Biochemist: The target is a DUF7124 domain-containing protein from Archaea: MSASDDETGRVTLAFSLAAVERLENPTAAFEDAQTWSRAVGLIDDDTDRIERLVEQHDLRQDFDLQGRDRWLTLDEVRETTSTPRHVYVGASDDDMRVSTMFDWEYVRVTEAAEKADWAVAEPSESGVLARLLSAVRSLFR

The starting antibody Fv, numbered sequentially along each chain, is: VH: QVQLVQSGAEVKKPGASVKVSCKAFGYTFTNYLMHWVRQAPGQGLEWVGWIFPNSGRTRYAQKFQGRVTMTRDTSISTAYMELSRLRSDDTAVYYCARQSTDDSKPAFDYWGQGTMVTVSS VL: DIQMTQSPSSVSASVGDRVTIACQASQSVGSFLNWYQQRPGKAPQLLIYKASNLQSGVPSRFSGSGSGTDFTLTINSLQPEDFATYYCQQIDTAPYTFGGGTKLEIK

The two are predicted to dock like this:
């Protein structure tokens, strides 16, 4: 492939659900990201929730998730795309561990947002509360 | 029922190579990592590496890099580990072990029965 | 590489005793810590995953706790079948290193 033909995008960029939920305006962030990325979208386990989020915010989604666990999608995309960089934007230790297992560069959403000038919001109160309630219930199981 | 069945014991001379197989039953072979772990007689457990059968992607512990090769044959749901330039301190039981792609359970939930590899002059 | 240090290396105990085994990582592994039981001549078996979650089929007398660098496996009412060697394993960062093991012997 000629290097001059590949100047439209050097990054395959994927976000976790948790990362997108940290963005104050995910629509604006994805619109910005697609100007410098060959592929943009979400890769995570809850594919139904991804579909709802993509529809709600009209987000670009270049990845065919097929209802699969994110490991399969991360592995397949890493093998089948030729961009110099594969970047996974995440928000948790689980996000970092999984992405680096499959040779994606991990970037924390707060760091990506700082570099790209995307606004970041605090996690929603309902999301924080739900995580706290889940943790409390696991203690009494 | 999930089961991992390994090839039989091997006796090798220093400098030789050994190839151990691990046949998977009862699950979708390509959807789970396969790890290899060894245990020298009377010693603890040592991680050797993993293969993801979906793509054939591998990761090896640095101490085995250049001597170990992990492969698979998805048509028979079998993983392989080959260790070359064997030394007497490679004498160990070699286990295959499965890891789920479920991020909430990052653990080796099923293990093969082990394959004894003895390296002696 | 992340070093995993188990203590004690062996312990003698009686049926009915409470036994505690410690595991220490040389750097934080978050909650990515598993415990395995190995009976003589057998492959290891998963007991606890992600620090504190009990594997299906494992008796409730086993429990795990800890995060970061310090982890504990507890057996609350030791049974005859619990005399085995126990290993911790970090699964945060490859190589996925194991502790040196703790051999639990009948007194």
């Amino acid at each position: 492939m000629s290097a001059s033909d590949d100047e439209t995008g050097r990054v395959t960029l994927a976000f976790s659900l948790a990362a997108v939920e940290r963005l104050e305006n995910p629509t604006a962030a994805f619109e910005d990201a697609q100007t410098w990325s060959r592929a943009v979208g979400l890769i995570d386990d809850d594919t139904d929730r991804i579909e709802r989020l993509v529809e709600q915010h009209d987000l670009r989604q270049d990845f065919d998730l097929q209802g699969r666990d994110r490991w399969l999608t991360l592995d397949e995309v890493r093998e089948t795309t030729s961009t110099p960089r594969h970047v996974y934007v995440g928000a948790s230790d689980d996000d970092m561990r999984v992405s680096t297992m499959f040779d994606w560069e991990y970037v924390r959403v707060t760091e990506a947002a700082e570099k790209a000038d995307w606004a970041v919001a605090e996690p929603s109160e309902s999301g924080v509360l739900a995580r706290l309630l889940s943790a409390v219930r696991s203690l009494f199981r | 029922q999930v089961q991992l069945v390994q090839s039989g014991a091997e006796v090798k001379k220093p400098g030789a190579s050994v190839k151990v197989s691990c046949k998977a039953f009862g699950y979708t072979f390509t959807n789970y990592l396969m790890h290899w772990v060894r245990q020298a007689p009377g010693q603890g457990l040592e991680w050797v590496g993993w293969i993801f059968p979906n793509s054939g992607r591998t990761r090896y512990a640095q101490k085995f890099q250049g001597r170990v090769t992990m492969t698979r044959d998805t048509s028979i749901s079998t993983a392989y580990m080959e260790l070359s330039r064997l030394r007497s301190d490679d004498t160990a039981v070699y286990y295959c072990a499965r890891q789920s792609t479920d991020d909430s359970k990052p653990a080796f939930d099923y293990w093969g029965q082990g394959t004894m590899v003895t390296v002696s002059s | 590489d992340i070093q995993m240090t188990q203590s004690p290396s062996s312990v003698s105990a009686s049926v009915g005793d409470r036994v505690t085994i410690a595991c220490q990582a040389s750097q934080s592994v978050g909650s990515f810590l598993n415990w395995y039981q190995q009976r003589p001549g057998k492959a290891p078996q998963l007991l606890i995953y992600k620090a504190s979650n009990l594997q299906s089929g494992v008796p409730s007398r086993f429990s795990g706790s800890g995060s970061g660098t310090d982890f504990t496996l507890t057996i609350n009412s030791l049974q005859p079948e619990d005399f085995a060697t126990y290993y911790c394993q970090q699964i945060d960062t490859a190589p996925y290193t194991f502790g040196g093991g703790t051999k639990l012997e009948i007194k």

Structural biologist: The structures and binding effects here are all computed predictions, not measurements.

Biochemist: Give me a call on heavy-chain S100L: keep, cut, or indifferent?

Structural biologist: Indifferent; predicted binding is flat. Serine and leucine both only graze target Trp71, so the starting design remains our baseline.

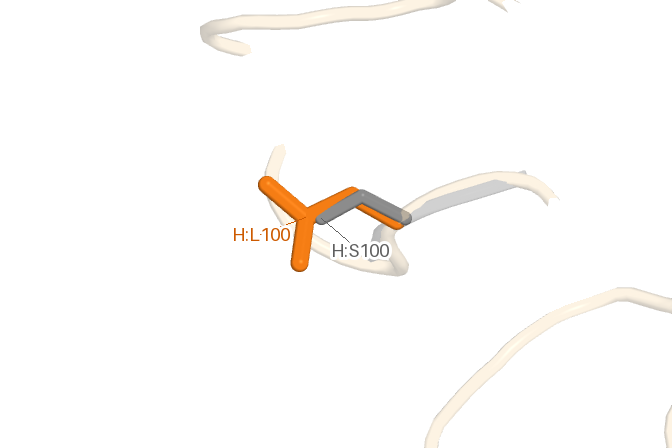
Heavy-chain S100L, with the old side chain gray and the new one orange; target residues, blue in close-ups, are too distant to appear here. Each close-up shows one of several predicted models, with close polar atoms joined by dashes; some don't hold up in repeat predictions, and the text doesn't count them.

Biochemist: Does light-chain D92S improve recognition of the target?

Structural biologist: Yes, predicted recognition improves, and this becomes the baseline. The contacts don't explain why: either residue just brushes target Arg97, while heavy-chain Arg57 loses its packing against target Phe102 and heavy-chain Thr101 its hydrogen bond to target Asp69.

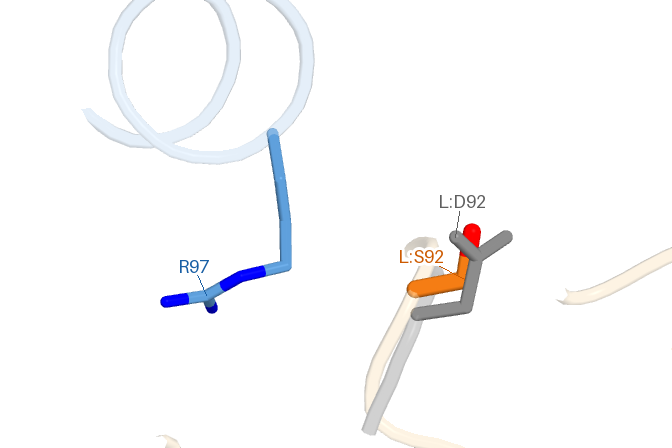
Light-chain D92S beside target Arg97.

Biochemist: Is the heavy-chain D103P variant a weaker or stronger partner?

Structural biologist: Weaker, by prediction. The aspartate forms a salt bridge with target Arg70, though it sits near the like-charged target Asp45. Proline makes only glancing contacts, and its ring may also constrain the CDR-H3 backbone unfavorably.

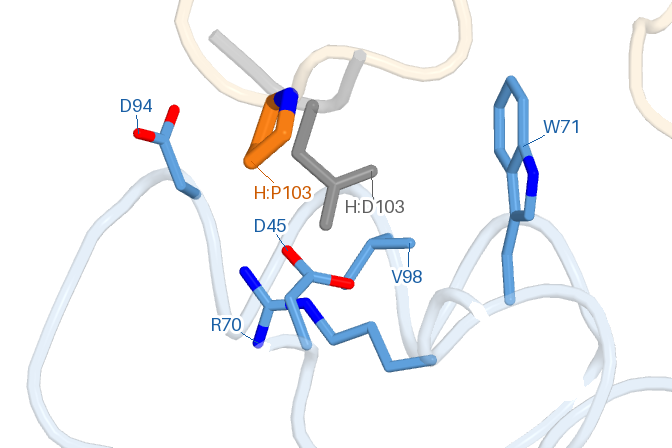
Heavy-chain D103P with target Asp45, Arg70 and Asp94.

Biochemist: With light-chain S92V, would the binder hold on more firmly?

Structural biologist: No, less firmly in the model. Valine skims target Met96 and Arg97 without settling against them, and heavy-chain Asn54 loses its hydrogen bond to target Asp75. The local contacts offer no clear cause.

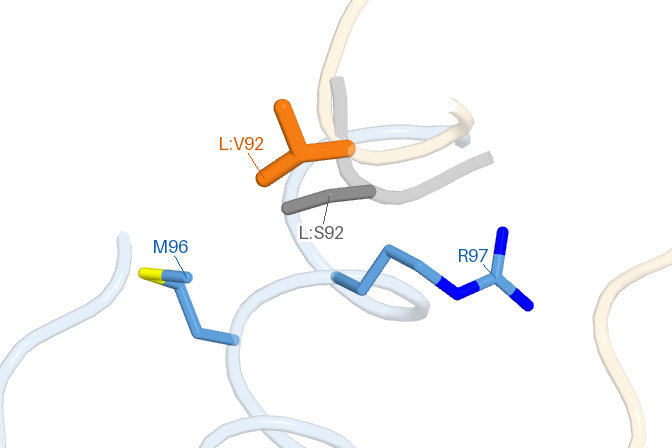
Light-chain S92V with target Met96 and Arg97.

Biochemist: Rate heavy-chain Q99E: helps, hurts, or neutral?

Structural biologist: It helps predicted binding and joins the baseline. Glutamate keeps glutamine's packing against target Trp71 and adds a salt bridge to target Arg97, so the likely benefit is a complementary charge on the same shape. Heavy-chain Phe52 also gains contact with that tryptophan, and heavy-chain Thr101 regains its bond to target Asp69.

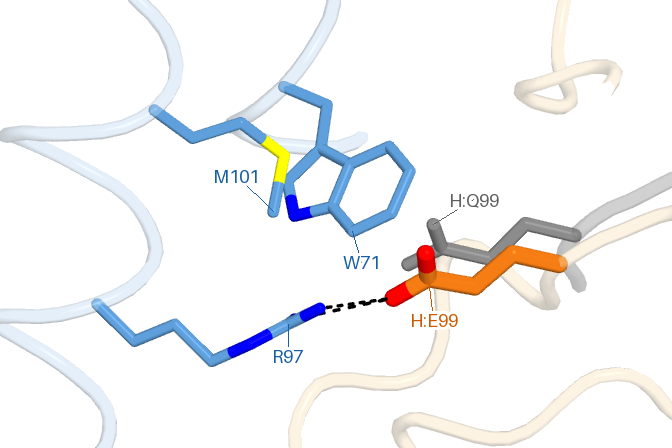
Heavy-chain Q99E with target Trp71, Arg97 and Met101.

Biochemist: Keep, cut, or indifferent on heavy-chain E99D plus light-chain S92V?

Structural biologist: Cut; computed binding worsens. The shorter aspartate still pairs with target Arg97 but no longer rests against target Trp71, and neither does heavy-chain Leu33. Valine again only skims the target, and contacts gained elsewhere evidently don't compensate. Since valine was unfavorable alone, I can't assign the loss to aspartate.

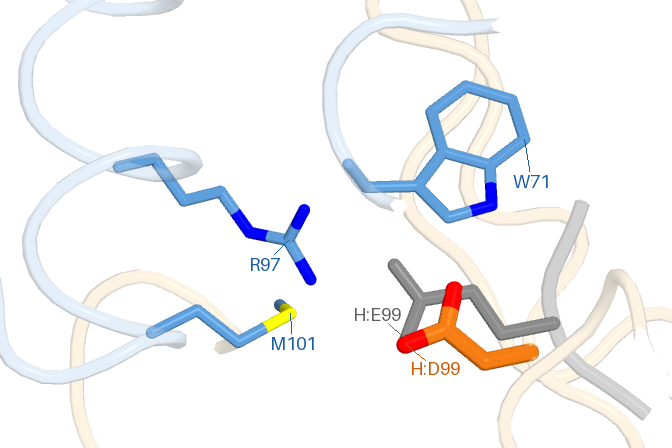
Heavy-chain E99D with target Trp71, Arg97 and Met101.

Biochemist: Does heavy-chain D103S confer better recognition?

Structural biologist: No; predicted recognition is about the same, so aspartate stays. Serine gives up the salt bridge to target Arg70 and a hydrogen bond to target Trp71, but escapes the repulsion from target Asp45. Those effects may cancel, which suggests proline's problem goes beyond the missing charge.

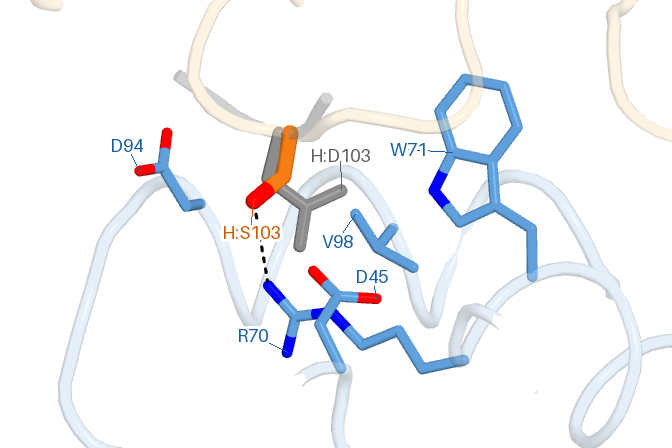
Heavy-chain D103S with target Asp45, Arg70 and Trp71.

Biochemist: Do heavy-chain F52W and E99Q together make a weaker or stronger partner?

Structural biologist: Weaker, the model suggests. In CDR-H2, tryptophan gains a hydrogen bond to target Asp75 as heavy-chain Asn54 loses its own, and it gives up packing against target Leu72. Glutamine loses the bridge to target Arg97 and hardly reaches target Trp71. Undoing a helpful edit probably contributes, but tryptophan's effect isn't isolated.

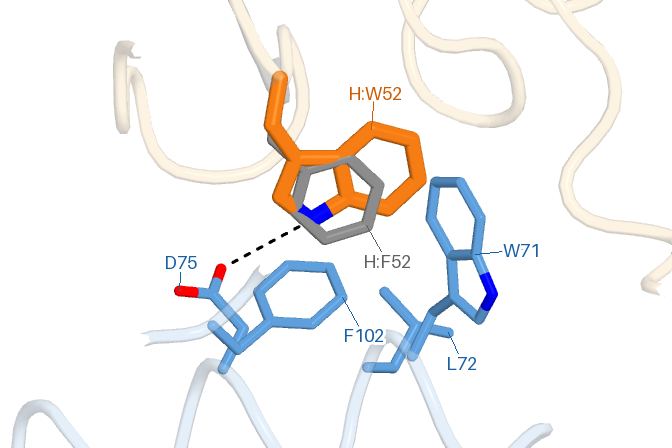
Heavy-chain F52W with target Trp71, Leu72, Asp75 and Phe102.

Biochemist: Would heavy-chain F52Y give a firmer hold?

Structural biologist: No, the expected hold is about as firm as before, so phenylalanine stays. Tyrosine preserves the packing against target Trp71, Asp75 and Phe102. Contact with target Leu72 and the bond from heavy-chain Asn54 to target Asp75 both go, apparently at little cost.

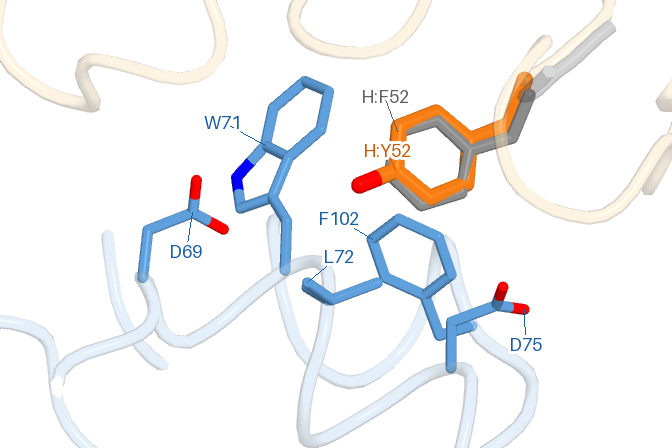
Heavy-chain F52Y with target Trp71, Leu72, Asp75 and Phe102.

Biochemist: How does light-chain S92I rate: helps, hurts, or neutral?

Structural biologist: Neutral in the prediction, so the baseline keeps serine. Isoleucine nestles against target Met96, whereas serine only brushes target Arg97. That packing might offset a cost of branching that valine also pays, but this is conjecture.

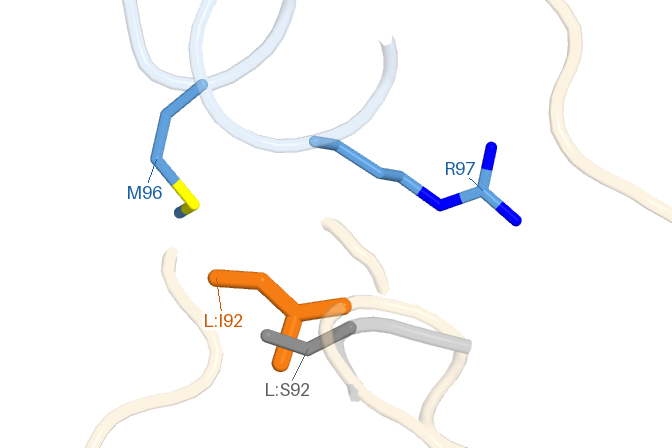
Light-chain S92I with target Met96 and Arg97.

Biochemist: What's your call on heavy-chain R57I?

Structural biologist: Cut; predicted binding worsens. This CDR-H2 arginine forms salt bridges with target Asp75, Glu79 and Asp103, hydrogen-bonds to the backbone of target Asp75, and lies against target Arg78. Isoleucine, short and uncharged, cannot complement that acidic cluster and merely grazes target Asp75.

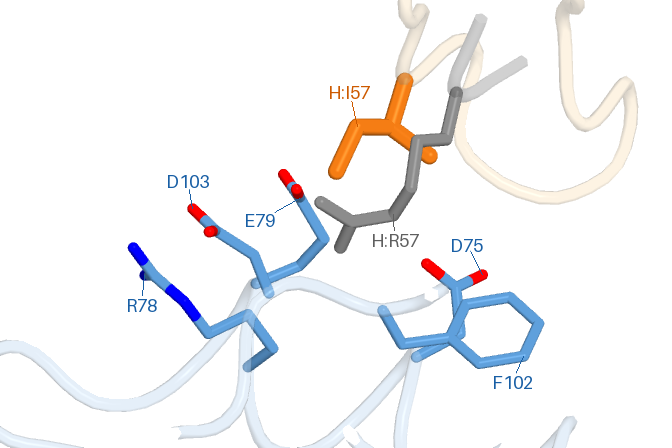
Heavy-chain R57I with target Asp75, Arg78, Glu79 and Asp103.

Biochemist: Does light-chain F32V improve recognition?

Structural biologist: No, modeled recognition worsens. The CDR-L1 phenylalanine spreads across target Asp93, Asp94 and Arg97, while valine scarcely reaches the arginine. The broad ring probably supplies surface that valine cannot. Light-chain Ile91 gains packing against target Arg97, but heavy-chain Thr101 loses hold of target Asp69 and Trp71.

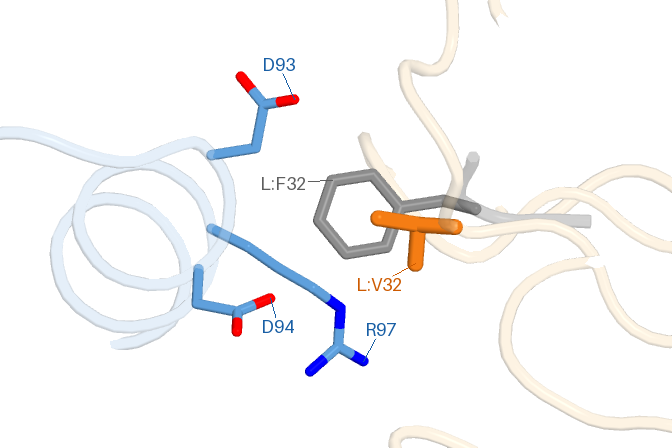
Light-chain F32V with target Asp93, Asp94 and Arg97.

Biochemist: Is the variant with heavy-chain T101K and light-chain G30F a weaker or stronger partner?

Structural biologist: Stronger, by prediction, and both edits enter the baseline. Lysine replaces threonine's hydrogen bond to target Asp69 with a salt bridge and packing, while staying against target Trp71. Phenylalanine covers target Asp93 and Met96, where glycine made no lasting contact. Either edit or both could account for the gain.

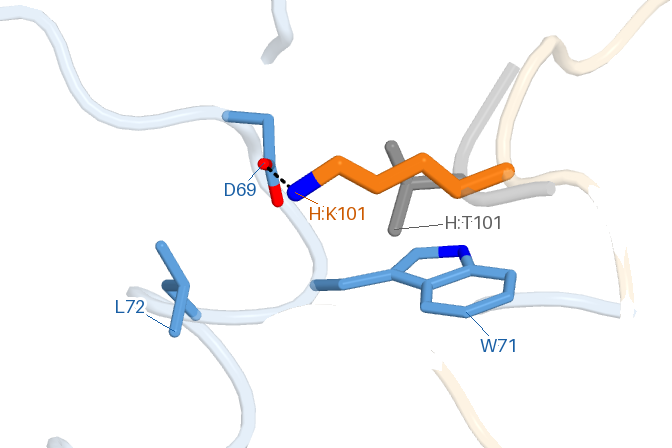
Heavy-chain T101K with target Asp69, Trp71 and Leu72.

Biochemist: With light-chain F30Y and S52R, would the binder hold on more firmly?

Structural biologist: No, about as firmly in the model, so neither is kept. Tyrosine lies against target Asp93 and Met96 just as phenylalanine does. At light-chain position 52, neither serine nor arginine engages the target consistently.

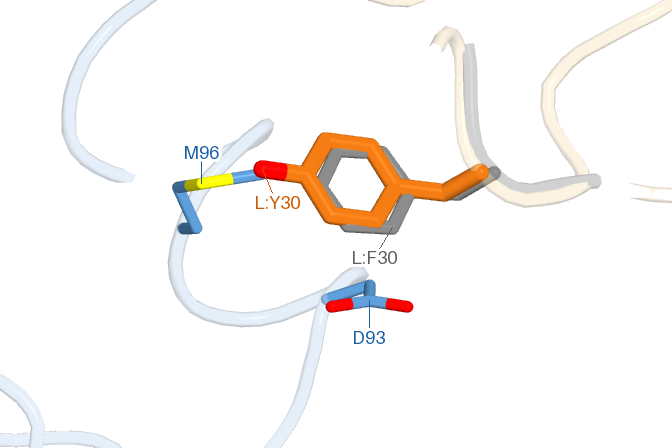
Light-chain F30Y with target Asp93 and Met96.

Biochemist: Rate heavy-chain F52Y with K101L: helps, hurts, or neutral?

Structural biologist: It hurts predicted binding. Leucine stays against target Trp71 but loses the salt bridge to target Asp69. Tyrosine loses packing against target Trp71 and Leu72, and heavy-chain Asn54 loses its bonds to target Asp75 and Glu76. F52Y alone was neutral on an earlier baseline, which points toward the lost lysine, though the edits may interact.

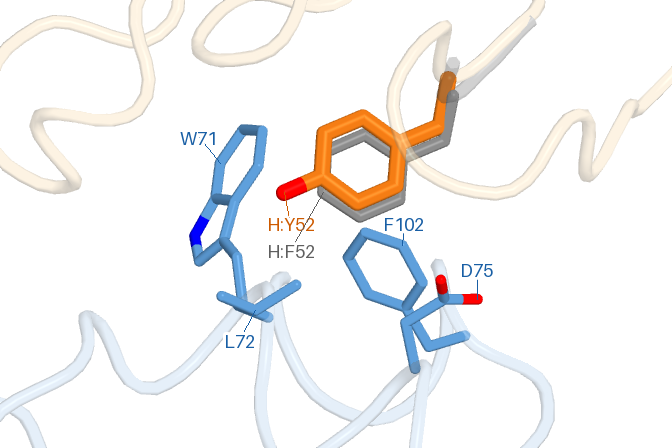
Heavy-chain F52Y with target Trp71, Leu72, Asp75 and Phe102.

Biochemist: Which design comes out best overall?

Structural biologist: The one carrying heavy-chain Q99E and T101K with light-chain G30F and D92S. It is predicted to be a far better binder than the start, with a confidently modeled interface: VH: QVQLVQSGAEVKKPGASVKVSCKAFGYTFTNYLMHWVRQAPGQGLEWVGWIFPNSGRTRYAQKFQGRVTMTRDTSISTAYMELSRLRSDDTAVYYCARESKDDSKPAFDYWGQGTMVTVSS VL: DIQMTQSPSSVSASVGDRVTIACQASQSVFSFLNWYQQRPGKAPQLLIYKASNLQSGVPSRFSGSGSGTDFTLTINSLQPEDFATYYCQQISTAPYTFGGGTKLEIK

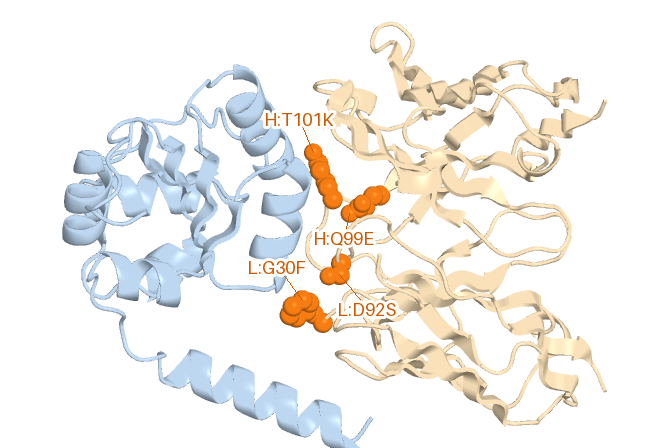
The final complex, with the target pale blue, the binder pale orange and side chains that differ from the start as orange spheres.

Biochemist: So what does this target want from a binder?

Structural biologist: The predictions favor long side chains matched to local charge: heavy-chain Arg57 at target Asp75, Glu79 and Asp103, heavy-chain Glu99 at target Arg97, and probably heavy-chain Lys101 at target Asp69.

They also favor aromatic packing. Heavy-chain position 52 accepts phenylalanine or tyrosine against target Trp71 and Phe102, and light-chain Phe32 covers target Asp93, Asp94 and Arg97. Either ring fits light-chain position 30 beside target Met96, though its separate benefit is untested.

They disfavor trading heavy-chain Arg57 or light-chain Phe32 for smaller aliphatic residues, putting proline at heavy-chain position 103, and using aspartate or valine at light-chain position 92, where serine or isoleucine fares better.